The target was a nuclear transport factor 2 family protein from Gammaproteobacteria.

Target sequence: MSDTLNDVGSADWQQRRVLALLDECLVPGDVAKLKSLVSGDCRIVFPGFEGRGHAGVDELMSMIEQVFNGCPTKSYDLWIHDRRAVNVHGSLFGRMADGRRMNGTRYTDTFVFDDEGRITDWLVFNDLALLPPA

Starting minibinder sequence: GEVIEGPLIVFLPGQKAIIEVFERDGKLVVRVYQLKDGVHVSPDISSVDESKVDLVGEVDNPAVVRSLIRQAIRRATDPELKRKLEALLR

All structures and binding outcomes below were computed predictions rather than measurements.

In round 1, H40Q and A63R improved the modelled interface, and this variant became the incumbent, the design on which further mutations were made. Binder position 40, in a loop, had no stable target contact as either residue, and Arg63 in helix 1 only grazed target Asp77, as alanine had. The contacts did not explain the gain.

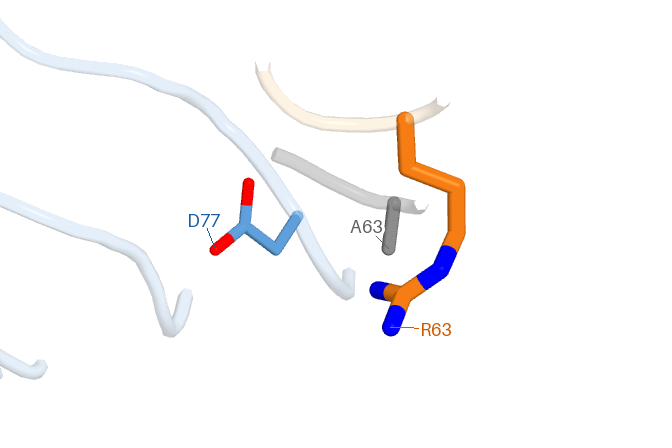
A63R beside target Asp77, with the old side chain in gray, the new one in orange and the target in blue. The close-ups each come from a single predicted structure, whose polar contacts are dashed; the description keeps to bonds found in a majority of the models.

Round 2 introduced Q15Y and Q71W, which were predicted to weaken binding greatly. Loop residue Tyr15 kept glutamine's contacts with target Val27, Cys71 and Thr73, adding Pro72 and a hydrogen bond to Asp23. In helix 1, Trp71 reached target Thr73 but gave up a hydrogen bond to the Lys74 backbone. Binder Val64 also lost target Ser75, suggesting that the rings displaced the helix.

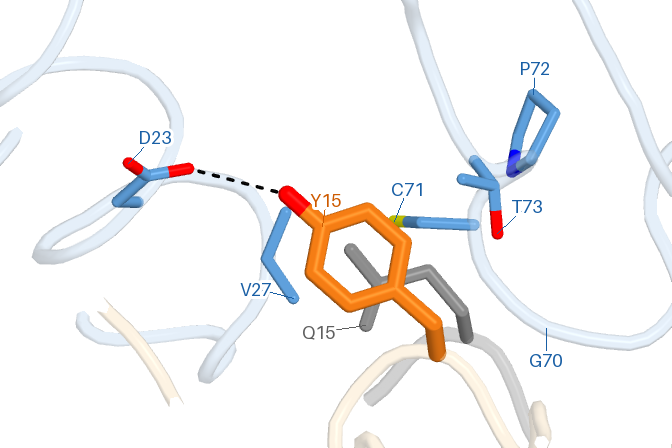
Q15Y with target Asp23, Val27 and Gly70 through Thr73.

Q15W and S67N, in round 3, came out far behind in the prediction. Trp15 exchanged target Cys71 for Pro72. Helix residue Ser67 had rested against target Ser75 and hydrogen-bonded to the Tyr76 backbone, whereas Asn67 bonded to target Asp77 instead. Binder Gln34 also let go of target Asn69. Either mutation could have been responsible.

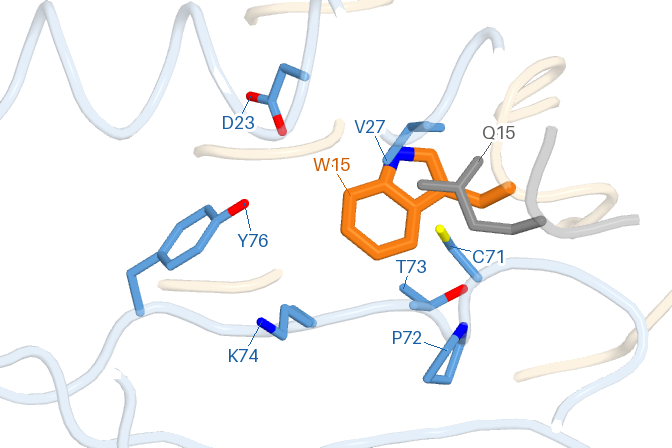
Q15W among target Val27, Cys71, Pro72 and Thr73.

Round 4, K16R with L35E, left the prediction essentially unchanged, and neither was kept. Arg16 in strand 2 added a hydrogen bond to target Asn69. Target Arg95 gained a backbone hydrogen bond from binder Glu35 in strand 3 and a salt bridge from binder Asp37. These polar links may only have repaid the cost of shedding water.

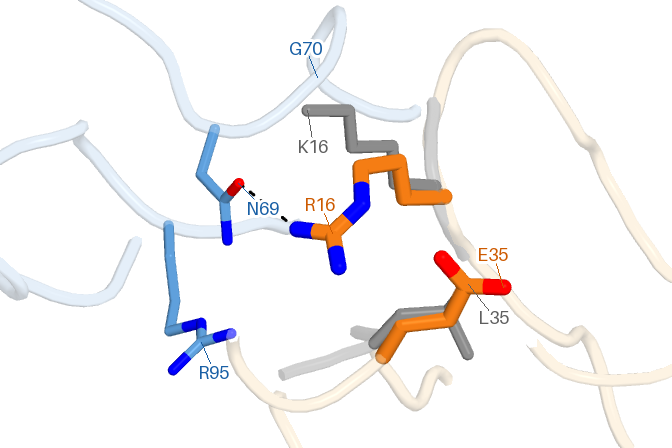
K16R and L35E with target Asn69, Gly70 and Arg95.

With G14Y and Q71Y in round 5, the modelled interface deteriorated. Loop residue Tyr14 preserved the main-chain hydrogen bond to target Cys71 and reached Val27 and Pro28, while binder Gln15 lost its hold on Val27. Tyr71 lay against target Asp23, abandoning Lys74 and Tyr76. The aromatic contacts thus came at the expense of existing ones.

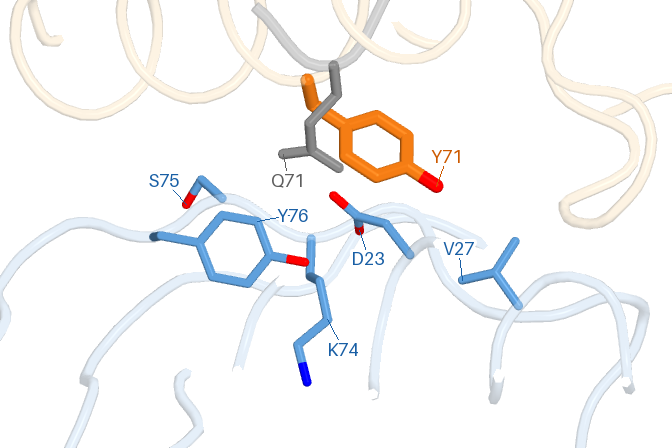
Q71Y with target Asp23, Val27 and Lys74 through Tyr76.

Round 6 combined I19Q, V56I and V64I and drew level in the prediction, so the incumbent stayed. Position 19 in strand 2 remained marginal to target Thr73. Ile56 in strand 4 traded target Phe93 for Arg101 and Asn103, while helix residue Ile64 kept target Phe93 but lost Ser75. Gains and losses plausibly cancelled.

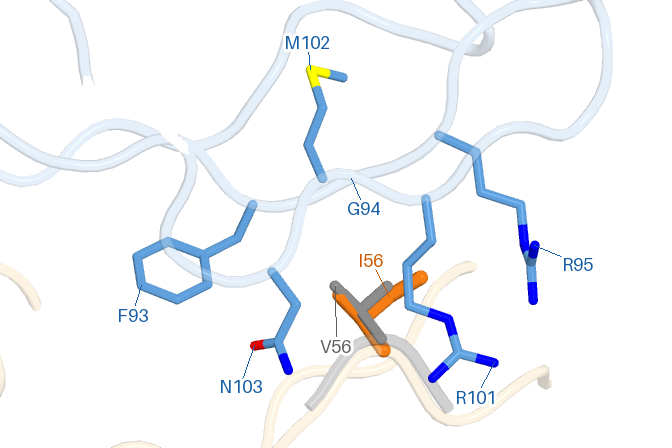
V56I near target Phe93, Gly94, Arg101 and Asn103.

In round 7, D54A and R74Y were predicted to impair binding severely. Each removed a salt bridge: Asp54 in strand 4 had paired with target Arg95, and Arg74 in helix 1 with target Asp23. Alanine scarcely reached its partner, and tyrosine lay against target Asp23 and Glu24 without offsetting their charge. Lost charge pairing was the likely cause, although the two bridges were not tested separately.

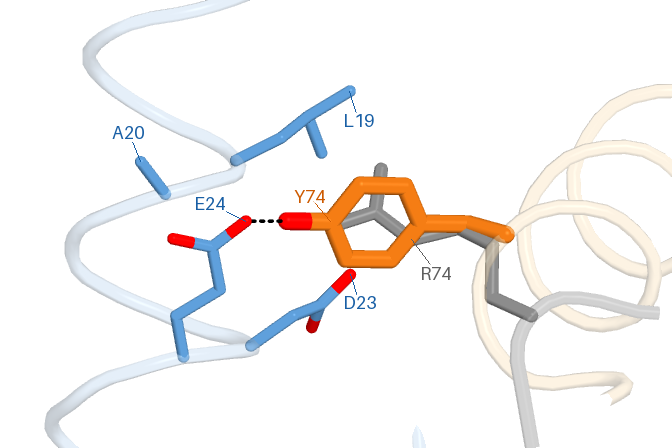
R74Y with target Leu19, Ala20, Asp23 and Glu24.

Q34N and G57D made little predicted difference in round 8 and were dropped. In strand 3, the shorter Asn34 still touched target Gly94 but lost glutamine's hydrogen bonds to the Asn69 and Arg95 backbones. Asp57 in strand 4 met target Phe93 and Asn103, and binder Leu35 and Asp37 engaged target Arg95, perhaps compensating.

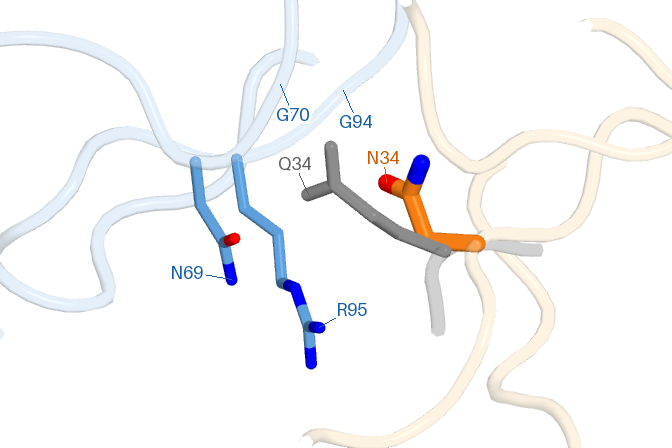
Q34N with target Asn69, Gly70, Gly94 and Arg95.

Round 9 paired L55I with L68Y and fell far behind in the prediction. The binder could not be placed reliably, so no new contacts could be read. Leu55 in strand 4 had only brushed target Arg101, while helix residue Leu68 had sat against target Ser75. A tyrosine may have been too large for that space.

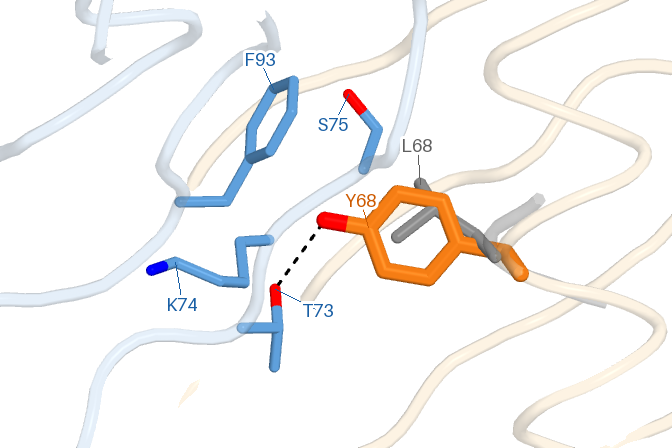
L68Y with target Thr73, Lys74, Ser75 and Phe93.

A17K, Q34L and G57Q, in round 10, were predicted to weaken binding sharply, again leaving the binding geometry uncertain. Strand residues Ala17 and Gly57 had been at the fringes of target Thr73 and Asn103, respectively. Leu34 could not have reproduced glutamine's side-chain hydrogen bonds, but their loss was tolerated in round 8, so a nonpolar group in this polar spot, or crowding by the other mutations, may have mattered more.

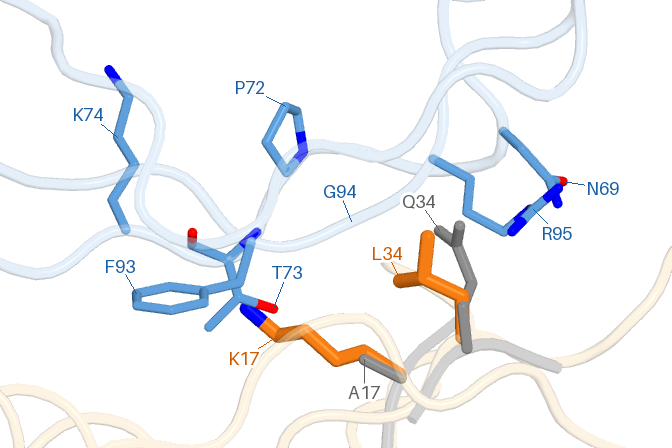
Q34L and A17K laid onto the incumbent's pose, with target Asn69, Thr73, Phe93 and Arg95.

Round 11 brought D54N, V56I and V59M, and the modelled interface deteriorated. Along strand 4, Ile56 extended its contacts to target Arg95, Arg101 and Asn103, and Met59 stayed against target Phe93, but neutral Asn54 lost the salt bridge to target Arg95. Together with round 7, this suggested that the charge at binder position 54 mattered.

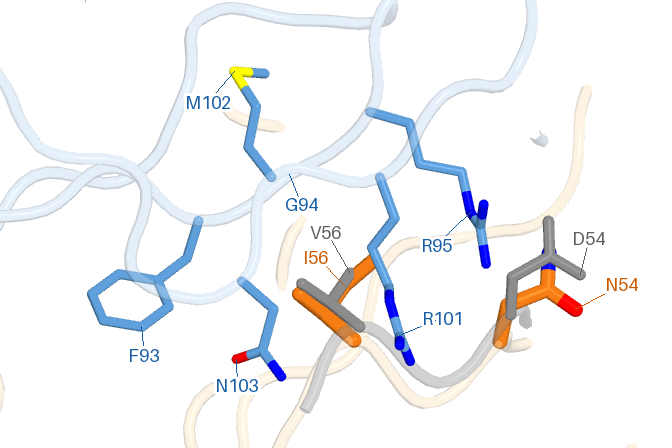
V56I and D54N with target Phe93 through Arg95 and Arg101 through Asn103.

In round 12, Q34E and V64T were predicted to strengthen binding, and both entered the incumbent. Glu34 relinquished target Asn69 but kept the hydrogen bond to the Arg95 backbone and added a salt bridge to its side chain. Thr64, similar in shape to valine, retained target Ser75 and Phe93 while hydrogen-bonding to Asp77. Binder Arg75 also bonded to the backbone of target Asp23. Each mutation supplied a polar partner without extra bulk, and either or both could account for the gain.

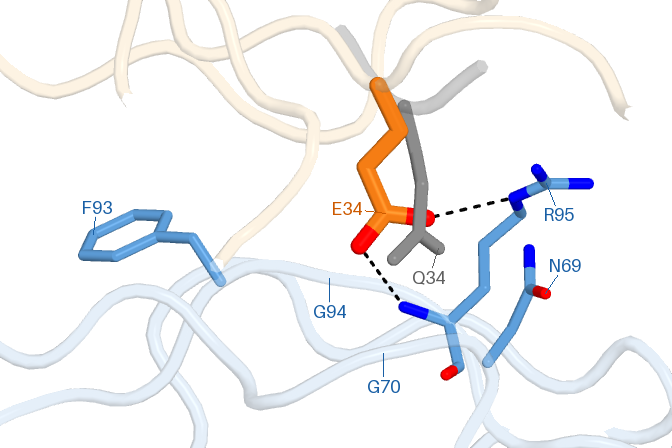
Q34E with target Asn69, Gly70 and Phe93 through Arg95.

Q15M, L35I and E58Y came out behind in the prediction for round 13. Met15 spread from target Val27 to Cys71, Pro72 and Thr73, Ile35 made no lasting contact, and Tyr58 in strand 4 only skimmed target Asn103. Binder Arg75 lost its new hydrogen bond. As in round 2, broader contact at position 15 accompanied a poorer result.

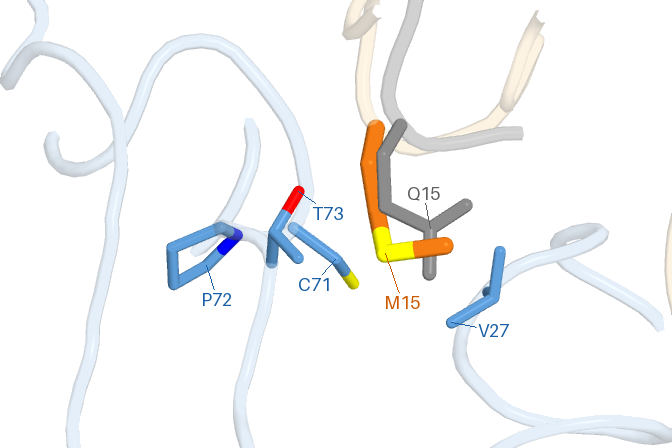
Q15M with target Val27, Cys71, Pro72 and Thr73.

Under V32I and S67T in round 14, the modelled interface deteriorated markedly. Ile32 in strand 3 still met target Phe93, but binder Thr64 no longer did. Thr67 lost target Ser75 and switched its hydrogen bond from the Tyr76 backbone to Asp77. Asparagine had made the same switch in round 3, suggesting that the smaller serine fitted best against this target strand.

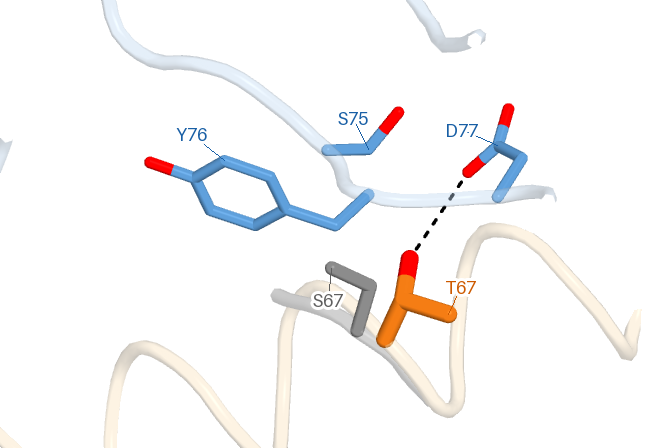
S67T with target Ser75, Tyr76 and Asp77.

Round 15 combined I19V, V59T and Q71L, which were predicted to improve binding and were all carried forward. Val19 had no persistent target contact, and Thr59 maintained contact with target Phe93. Leu71 lost the hydrogen bond to the target Lys74 backbone and touched the surface only lightly, while binder Glu58 gained a backbone hydrogen bond to target Asn103. The source of the gain was unclear, but the Gln71 bond appeared dispensable, so any harm from the earlier aromatics there more likely reflected their bulk.

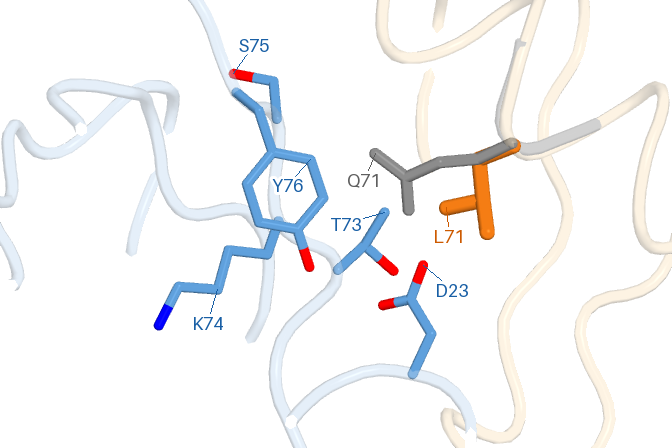
Q71L with target Asp23 and Thr73 through Tyr76.

In round 16, L12A and R63M were predicted to weaken binding. Ala12 in strand 1 lost a faint contact with target Thr73. Arg63 had by then formed a hydrogen bond to the backbone of target Asp77; methionine, whose side chain has no donor, kept the contact without the bond. That loss was a plausible cause, though it was not isolated.

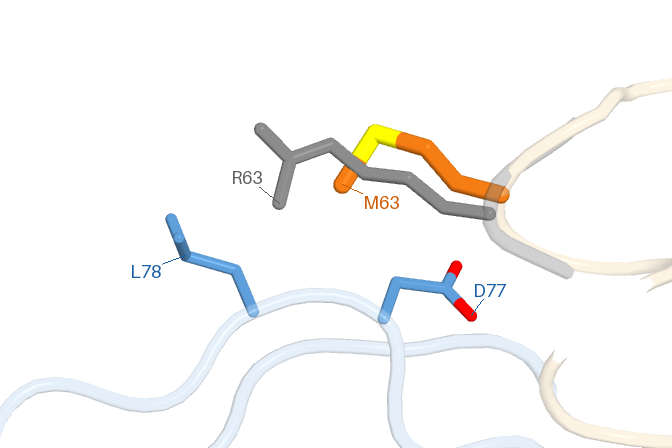
R63M with target Asp77 and Leu78.

L12I and V32F put round 17 far behind in the prediction. Ile12 had no consistent target contact, Phe32 reached target Thr73 as well as Phe93, and binder Arg75 lost its bond to target Asp23. Read alongside round 14, this suggested little room for anything larger than valine at position 32.

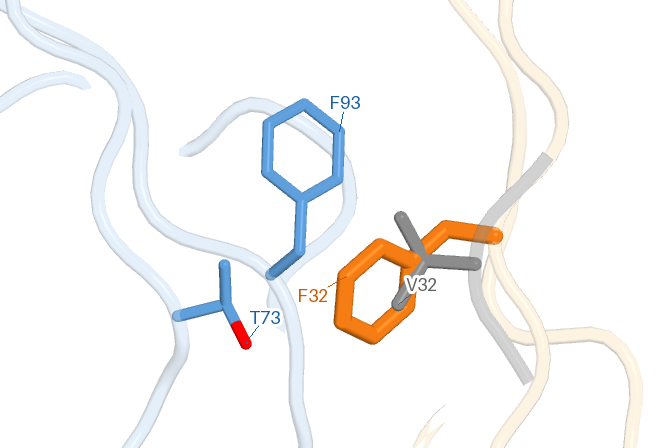
V32F with target Thr73 and Phe93.

Round 18, L12F with L55N, left predicted binding about the same and was not adopted. Phe12 settled against target Thr73 while binder Gln15 lost that residue and target Val27. Asn55 lost leucine's backbone hydrogen bond to target Arg101, and binder Leu71 gained target Tyr76. These exchanges apparently balanced.

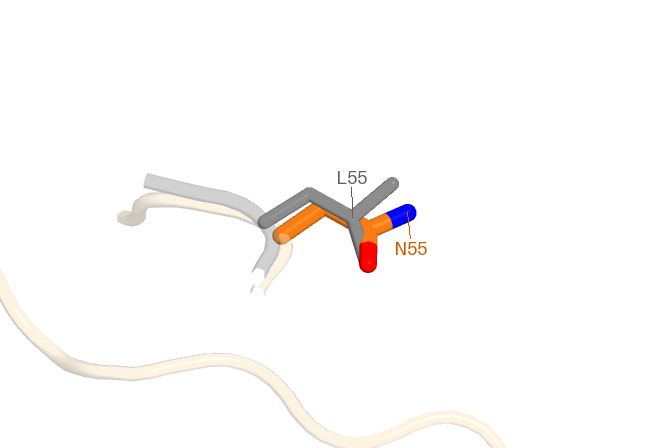
L55N, with no target residue close enough to be drawn.

The best design was the incumbent from round 15, carrying I19V, Q34E, H40Q, V59T, A63R, V64T and Q71L. It came out far ahead of the starting design in the prediction, with a confidently modelled interface.

Final sequence: GEVIEGPLIVFLPGQKAIVEVFERDGKLVVRVYELKDGVQVSPDISSVDESKVDLVGETDNPRTVRSLIRLAIRRATDPELKRKLEALLR

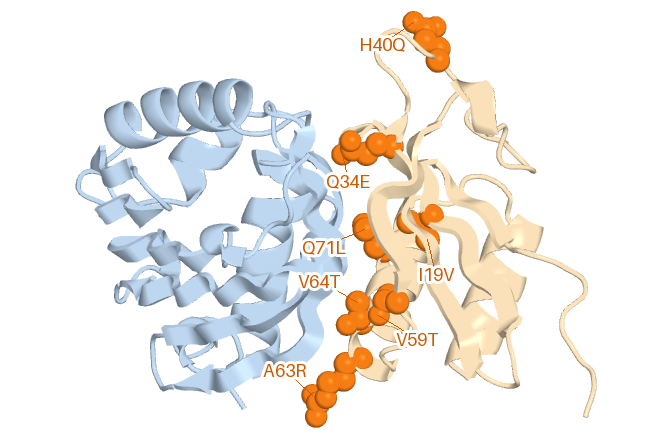
The final complex, with the target pale blue, the binder pale orange and side chains that differ from the start as orange spheres.

Overall, the predictions favored complementary charges: acidic binder residues at 34 and 54 for target Arg95, and binder Arg74 for target Asp23, whose backbone also bonded to binder Arg75. Around target Phe93 they favored the binder's modestly sized, nonaromatic Val32, Val56, Thr59, Thr64 and Leu68. Along the target strand from Ser75 to Asp77 they favored hydrogen-bond donors, namely binder Ser67, Thr64 and Arg63. Glutamine was preferred at binder position 15, beside target Val27 and Thr73, and the binder backbone at 55 and 58 bonded to target Arg101 and Asn103.

The predictions disfavored variants that neutralized binder positions 54 or 74, enlarged 32, 67 or 68, made 15 or 34 hydrophobic, or placed an aromatic ring at 71, even where contacts were added. Because every round combined mutations, these preferences for individual positions remained inferences.